A tyrosine in a surface loop, next to a glycine-rich strand, was the landmark of this site on a DUF6843 domain-containing protein from Bacillaceae. Facing it was a 63-residue minibinder. Every structure and binding outcome here came from computation, and none was measured.

Target: MKKYIIVAISLLFLAGCSFNKQETTNNIFLIPEGFEGSIFTFYNMPDEPPLKKEDDYTVIPVKEKTLDVLKDTEISQYGVSFTSTKDMIYGVVNDKYYYVDKNGKRKEINDQCISLGSNGGFSGKNGEDIKYSVIQVTSSSCGPSFKENGRNDFNAQVNHVGKYYFQKLAIKK

Starting binder: MEEKYFAFEFYRPRLGEDGKFPLRFNFIIIDEDGNVTVEVKELVAEDSKELAELIEKEKELFK

Predicted complex (target, then binder):
Amino acid sequence: MKKYIIVAISLLFLAGCSFNKQETTNNIFLIPEGFEGSIFTFYNMPDEPPLKKEDDYTVIPVKEKTLDVLKDTEISQYGVSFTSTKDMIYGVVNDKYYYVDKNGKRKEINDQCISLGSNGGFSGKNGEDIKYSVIQVTSSSCGPSFKENGRNDFNAQVNHVGKYYFQKLAIKK
Amino acid sequence: MEEKYFAFEFYRPRLGEDGKFPLRFNFIIIDEDGNVTVEVKELVAEDSKELAELIEKEKELFK
């Protein structure tokens, strides 16, 4: 009697979980070890590779680049990923973040070291709808304040990087 | 014929305590003289499916 009631309750919990379907973002960011700064992912870029999958996750490989206007500053290096994948997924945030060393070994980054930024878009020079997503990563400034607000110098970097790619890629209408 | 730059921006939508997704769109227009106009639209999506639909709908209407 008691045994069957416990099993029935467990089945109800499983059914409840299925009923509560929400889309989840499920990105894996692969970030070069030692990098701190802002990271832009640009979607719907022609002649770029599509993002690869690992199980239910979309893998975003990040490269470091130097922004020329910032080259004499501590924020000269930013992260970027370009892809032909059409768009990001919106929903409940369920992303994972890893530092990757020279040998490809992954080390998980604590979510207190990540700040979620804005999403945006504009029309590219060939009429494509370019979309982007921004995050920040730190290893030196982790904590609730960074998670909520990012870092002021990284916020300034976002503006400079964003302006650079907008001027480079956008078309007037 | 006047040409302008059009862009949009919004913070990553997050699930609120009421089970809904608040969404604040900034629509950015830059004219030939470099003047920037920002139009703000606030929406609430009832779930993640509506969230994706609203984002795509608003992008298309702005264009």
């Amino acid at each position: 009697m008691k045994k069957y009631i416990i099993v029935a309750i467990s089945l109800l919990f499983l059914a409840g979980c299925s009923f509560n379907k929400q889309e989840t973002t499920n990105n894996i960011f692969l970030i070069p070890e030692g990098f701190e700064g802002s990271i832009f992912t640009f979607y719907n870029m022609p002649d770029e590779p599509p993002l690869k999958k690992e199980d239910d996750y979309t893998v975003i490989p990040v490269k470091e680049k130097t922004l020329d206007v910032l080259k004499d500053t501590e924020i000269s290096q930013y992260g970027v990923s370009f892809t032909s994948t059409k768009d990001m997924i919106y929903g409940v945030v369920n992303d994972k973040y890893y530092y990757v060393d020279k040998n490809g070994k992954r080390k998980e980054i604590n979510d207190q070291c990540i700040s979620l930024g804005s999403n945006g878009g504009f029309s590219g020079k060939n009429g494509e709808d370019i979309k982007y997503s921004v995050i920040q990563v730190t290893s030196s400034s982790c904590g609730p304040s960074f998670k909520e607000n990012g870092r002021n110098d990284f916020n300034a970097q976002v503006n400079h990087v964003g302006k650079y790619y907008f001027q480079k890629l956008a078309i007037k209408k | 014929m006047e040409e302008k730059y059009f862009a949009f921006e919004f913070y990553r939508p997050r699930l609120g305590e009421d089970g809904k997704f608040p969404l604040r769109f900034n629509f950015i227009i830059i004219d030939e003289d470099g003047n920037v106009t920002v139009e703000v639209k606030e929406l609430v999506a009832e779930d993640s499916k509506e969230l994706a639909e609203l984002i795509e709908k608003e992008k298309e209407l702005f264009k």

The binder's first strand paired, backbone to backbone, with the target strand running from Gly117 to Gly121, and its helix lay against target Tyr90. Each design was made from, and compared with, the best one so far, which I call the template.

The first design changed Phe21 to Tyr and Ser48 to Tyr. Phe21, on the binder's second strand, had rested on target Gly91, while Ser48, in the helix, had hydrogen bonded to target Gln22 and the Glu23 backbone. The calculation disfavored the pair. Tyr21 found no lasting contact, and Tyr48 lay on target Tyr90 and Gly91, probably a poor exchange for the serine's hydrogen bonds.

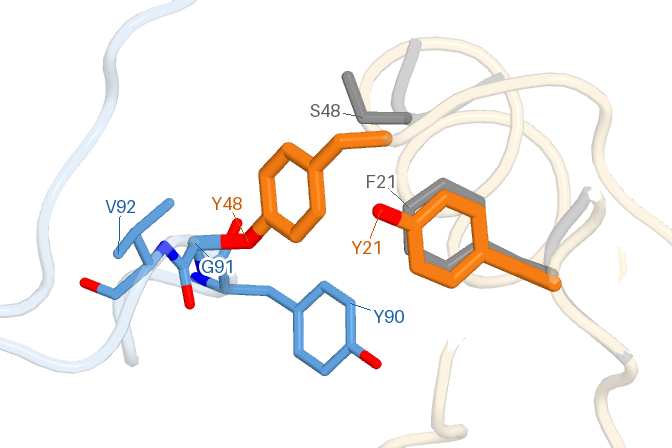
Ser48 to Tyr and Phe21 to Tyr near target Tyr90, Gly91 and Val92, with old side chains in gray, new ones in orange and target residues in blue. The close-ups each come from a single predicted structure, whose polar contacts are dashed; the text follows the consensus of the predictions, so the two can differ.

Next came Glu9 to His, at a first-strand position touching target Ser118, together with Ser48 to Thr. This was predicted to diminish binding. His9 added a hydrogen bond to Ser118, and Thr48 kept the serine's bonds while reaching target Gly91. Binder Phe21 lost Gly91, so the extra methyl may have crowded it.

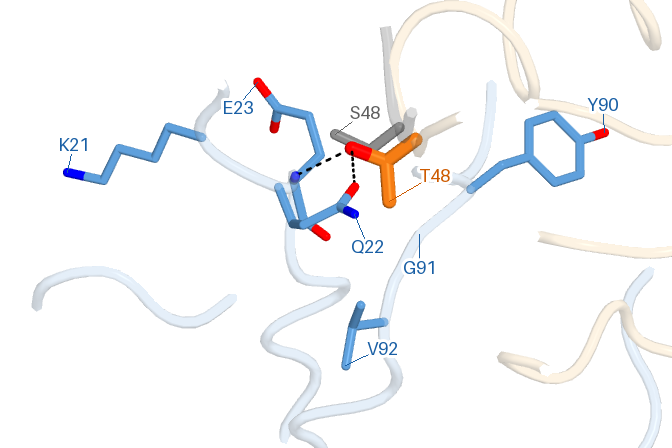
Ser48 to Thr beside target Gln22, Glu23 and Gly91.

Ser48 to Thr was then paired with Asp47 to Ser, in a loop where the aspartate had only grazed target Gln22. The design was disfavored by the calculation. Ser47 made no persistent contact, and Thr48 lost the hydrogen bonds to Gln22. Again the threonine touched target Gly91 while binder Phe21 let go, consistent with crowding.

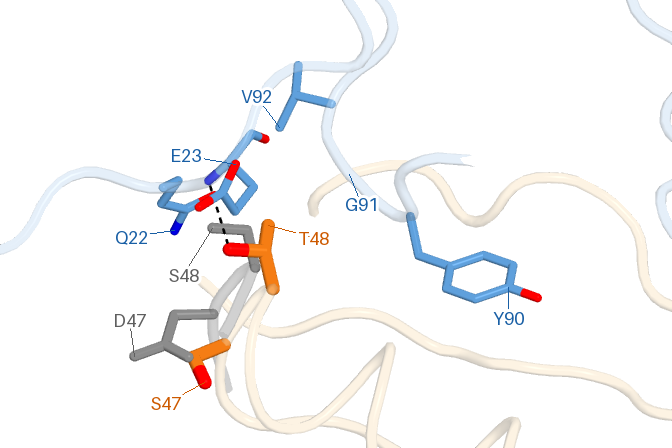
Ser48 to Thr and Asp47 to Ser near target Gln22, Glu23 and Gly91.

Another design combined Asp47 to Leu with Tyr5 to Val. Early in the first strand, Tyr5 had lain across target Phe166, Ala170, Ile171 and Lys172. Predicted binding diminished sharply. The complex could not be placed reliably, so any explanation is tentative, but a short valine may have covered too little of that patch.

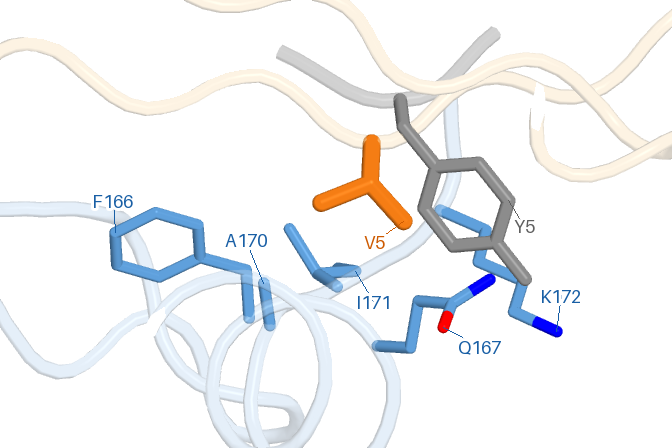
Tyr5 to Val, with target Phe166, Ala170, Ile171 and Lys172.

The same two aromatic positions, Tyr5 by target Phe166 and Phe21 on target Gly91, were then changed together: Tyr5 to Gln and Phe21 to Trp. The calculation strongly favored this design, and it became the template. Gln5 still touched Phe166 and Lys172 and added a hydrogen bond to the target Ile171 backbone. Trp21 spread over target Gln22, Gly91 and Val92 and hydrogen bonded to Gln22. Both side chains combined packing with a polar anchor, which may explain the gain, though their shares could not be separated.

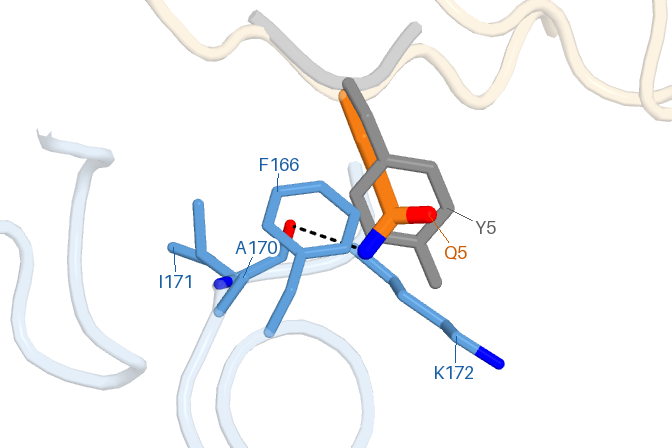
Tyr5 to Gln beside target Phe166, Ala170, Ile171 and Lys172.

Phe8 to Tyr and Trp21 to Tyr followed. Phe8, in the paired strand, had covered target Gly120, Gly121 and Lys131, and Trp21 had bridged the target's Gln22 and Gly91 loops. The changes were predicted to diminish binding greatly. Tyr8 kept its backbone pairing but lost Lys131, as did binder Glu56, and Tyr21 merely brushed target Val92. Losing the indole's broad contact was a plausible contributor.

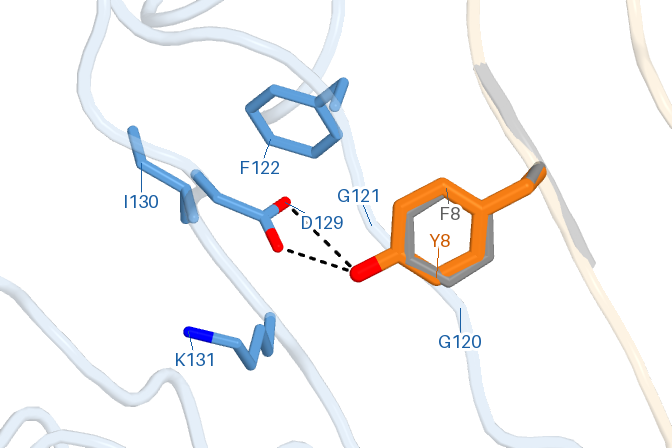
Phe8 to Tyr near target Gly120, Gly121 and Lys131.

Gln5 to Val and Ser48 to Asn altered two residues that had hydrogen bonded to the target backbone, at Ile171 and Glu23 respectively. The calculation strongly disfavored them. Val5 still touched target Phe166 and Lys172, but its side chain could not hydrogen bond. Asn48 left Gln22 and Glu23 for the target Tyr90 backbone, and binder Trp21 lost its bond to Gln22. Both ends of the interface seemed to have loosened.

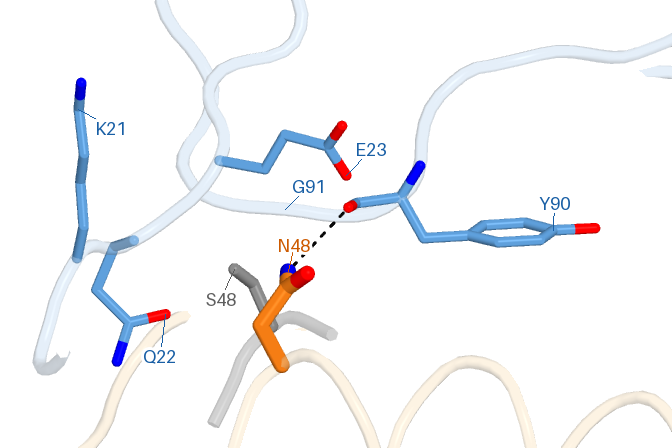
Ser48 to Asn between target Gln22, Glu23 and Tyr90.

In the helix, Ile55 to Gln and Lys59 to Glu replaced a residue resting on target Tyr90 and one forming a salt bridge with target Asp129. The prediction was for diminished binding. Gln55 stayed on Tyr90 and bonded to the target Gly91 backbone, while Glu59 paired with target Lys131 but sat near Asp87. That repulsion, or binder Trp21 losing its Gln22 bond and Gly91 contact, may have outweighed the gains.

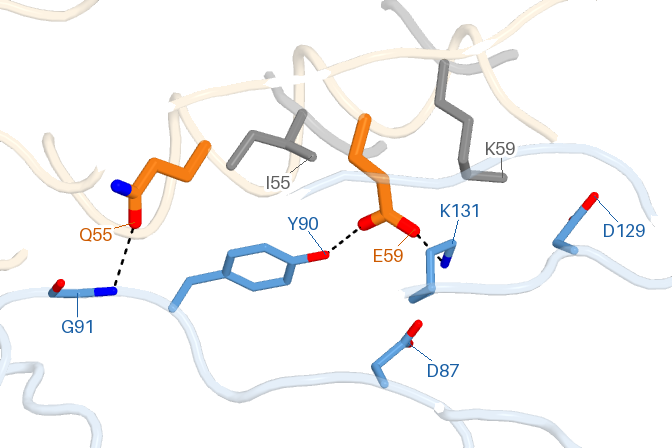
Lys59 to Glu and Ile55 to Gln among target Asp87, Tyr90, Gly91, Asp129 and Lys131.

Three first-strand changes came next: Phe6 to Lys, Ala7 to Leu and Tyr11 to Lys. Ala7 had touched target Phe166, whereas the two aromatics had only skimmed the target. The set was predicted to boost binding and became the template. Leu7 remained on Phe166, the lysines stayed peripheral, and binder Arg12 gained hydrogen bonds to target Asn119 and Ser133. Leucine may have filled the space by the ring better, but no change was tested alone.

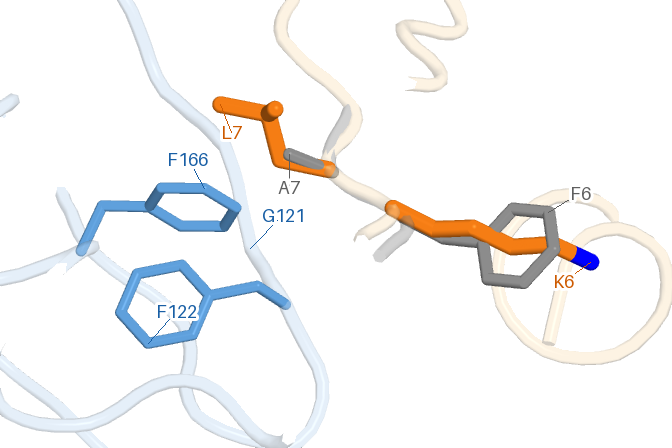
Ala7 to Leu and Phe6 to Lys near target Gly121, Phe122 and Phe166.

Ile30 to Val trimmed a second-strand residue touching target Phe166, and Lys59 to Tyr replaced the helix lysine paired with target Asp129 but close to the like-charged Lys131. The calculation favored the result, and both changes entered the template. Val30 kept its contact. Tyr59 lay against target Gly121, Phe122 and Asp129, hydrogen bonding to Ser123, Asp129 and the backbone of Phe122 and Ser123. A neutral ring with a hydroxyl probably suited this mixed-charge patch better than either charge had, although Val30 may also have contributed.

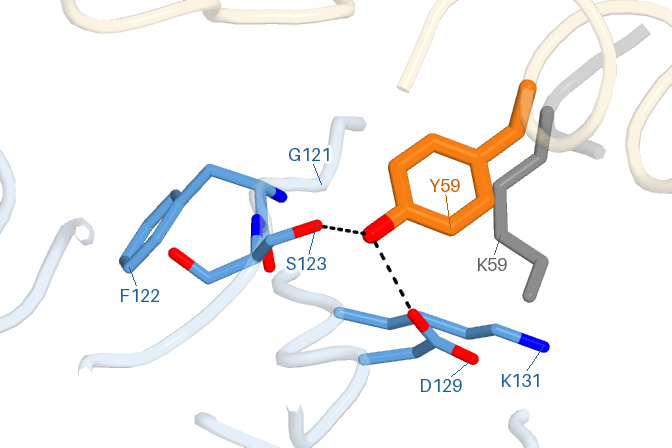
Lys59 to Tyr among target Gly121, Phe122, Ser123, Asp129 and Lys131.

The following design carried Phe10 to Leu, Arg12 to Glu and Lys63 to Gln. Phe10 had packed against target Tyr90 and Asn119. Arg12, in the loop after the first strand, had bonded to target Gly117, Asn119 and Ser133, and the terminal Lys63 had paired with target Asp129. The combination was predicted to diminish binding. Leu10 kept only its backbone pairing, Glu12 lost Ser133, and Gln63 traded the salt bridge for a hydrogen bond to target Ser123. Any of these losses could have mattered.

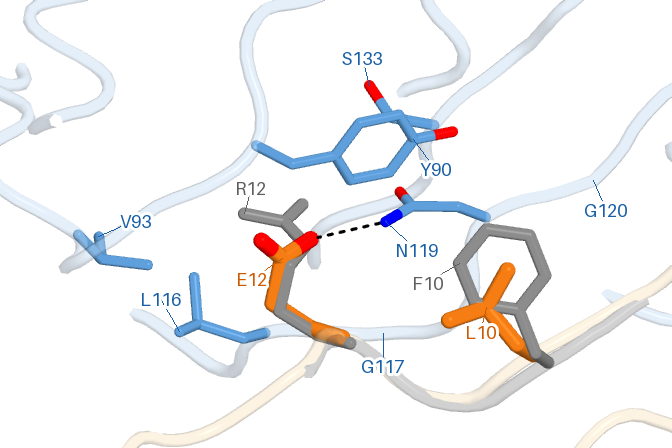
Arg12 to Glu and Phe10 to Leu near target Tyr90, Gly117, Asn119 and Ser133.

Trp21 to Glu was tried with Glu56 to Met. The tryptophan had covered target Gln22, Gly91 and Val92, and the helix glutamate had formed a salt bridge with target Lys131. This design was heavily disfavored by the calculation. Glu21 held no stable contact and Met56 only grazed target Tyr90, so two interactions apparently went without replacement.

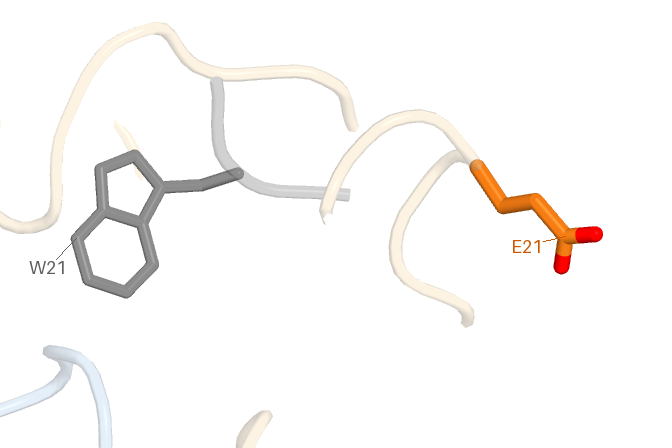
Trp21 to Glu, with the old binder laid onto the new pose and no target residue near enough to draw.

Trp21 to Tyr returned, now with Glu9 to Phe, at a position only loosely touching the target around Ser118. Predicted binding diminished. Phe9 remained marginal, while Tyr21 kept target Gln22, hydrogen bond included, and Gly91, but lost Val92. As in the earlier designs with tyrosine here, the smaller ring seemed unable to span the whole patch.

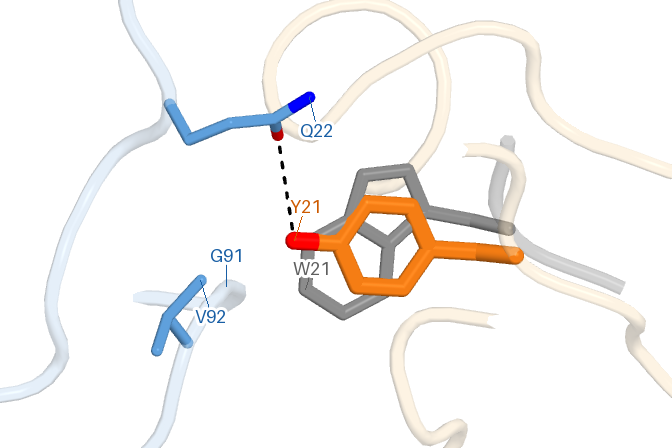
Trp21 to Tyr beside target Gln22, Gly91 and Val92.

Lys6 to Asp, Phe10 to Met and Arg12 to Glu changed a peripheral residue, the ring on target Tyr90 and the arginine reaching target Ser133. The calculation disfavored the trio. Asp6 stayed at the margin and Met10 preserved the phenylalanine's contacts, but Glu12 again missed Ser133, and binder Tyr59 again lost a bond to target Ser123. The repetition cast suspicion on the shorter, acidic residue at position 12 without isolating it.

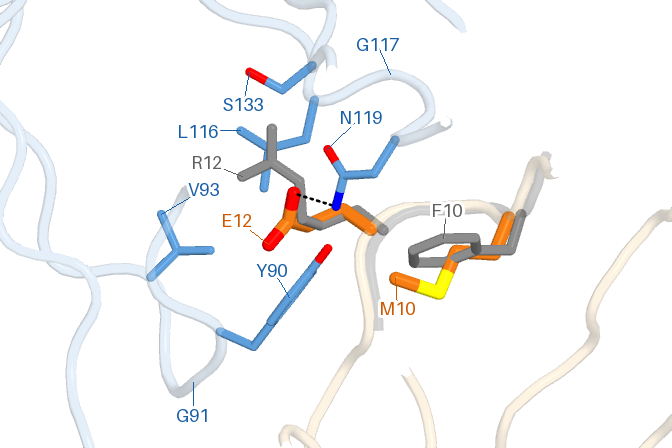
Arg12 to Glu and Phe10 to Met near target Tyr90, Asn119 and Ser133.

At the binder's N terminus, Glu2 to Tyr and Glu3 to Lys replaced residues that had brushed target Lys173 and rested on Lys172, respectively. Predicted binding was essentially unchanged, and the template stayed. The new residues made the same contacts, suggesting that charge mattered little at this edge.

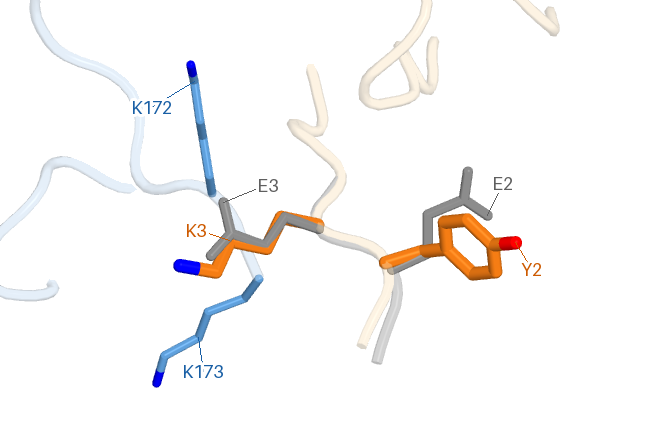
Glu3 to Lys and Glu2 to Tyr beside target Lys172 and Lys173.

Leu7 to Arg, Phe8 to Leu and Arg12 to Leu were made together. Leu7 had touched target Tyr132 and Phe166, Phe8 had paired with the target Gly121 backbone, and Arg12 had bonded to target Gly117, Asn119 and Ser133. The design was predicted to diminish binding, and the pose shifted. Arg7 gained a hydrogen bond to Tyr132 and Leu8 kept its pairing, but Leu12 lost all the arginine's bonds, perhaps freeing that end of the strand.

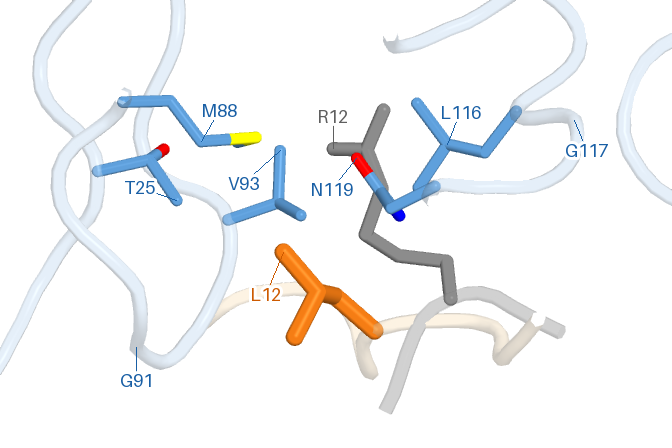
Arg12 to Leu near target Val93, Leu116, Gly117 and Asn119.

Ser48 to Trp and Ile55 to Met changed the helix residues bonded to target Gln22 and Glu23 and resting on target Tyr90, respectively. The calculation disfavored this by a wide margin. Met55 stayed on Tyr90, but Trp48 touched Gln22 and Glu23 without hydrogen bonding, and binder Trp21 lost Gln22. Like the other replacements at position 48, it was probably too large for the serine's place.

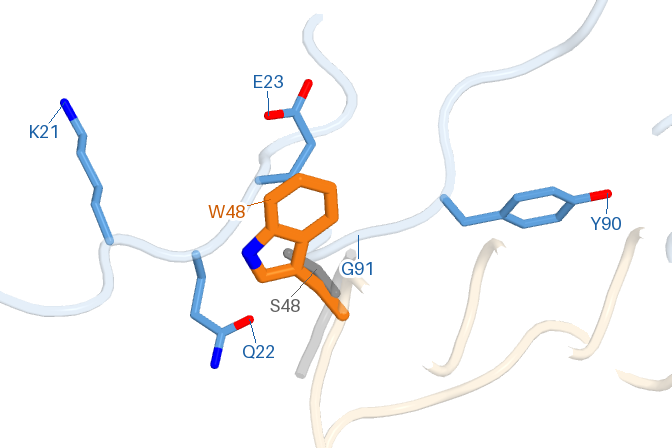
Ser48 to Trp near target Gln22, Glu23, Tyr90 and Gly91.

The best design overall carried Tyr5 to Gln, Phe6 to Lys, Ala7 to Leu, Tyr11 to Lys, Phe21 to Trp, Ile30 to Val and Lys59 to Tyr. The calculation strongly favored it over the start and modelled its interface with confidence.

Final binder: MEEKQKLFEFKRPRLGEDGKWPLRFNFIIVDEDGNVTVEVKELVAEDSKELAELIEKEYELFK

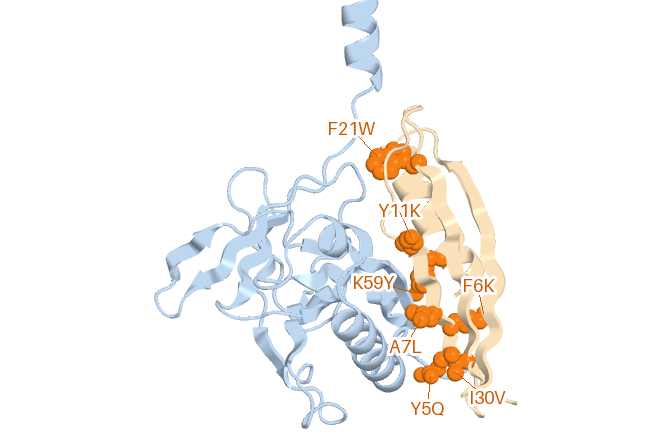
The whole final complex, with the target in pale blue, the binder in pale orange and side chains that differ from the start as orange spheres.

The predictions favored a binder paired along the target's Gly117 to Gly121 strand, with Phe8 and Phe10 in the pairing and a long Arg12 reaching target Asn119 and Ser133. Around target Phe166, they favored a hydrogen-bonding Gln5 beside aliphatic Leu7 and Val30. Near target Tyr90 and Gln22, they favored a broad Trp21, a small polar Ser48, and hydrophobic Leu51 and Ile55 against the tyrosine. At the target's charged patch, they favored Tyr59 by Ser123 and Asp129, with Glu56 and Lys63 paired to target Lys131 and Asp129.

Because changes always came in groups, these preferences remained inferences. On that evidence, the things to avoid in the binder were valine at position 5, glutamate or leucine at 12, smaller side chains in place of Trp21, and anything larger than serine at 48.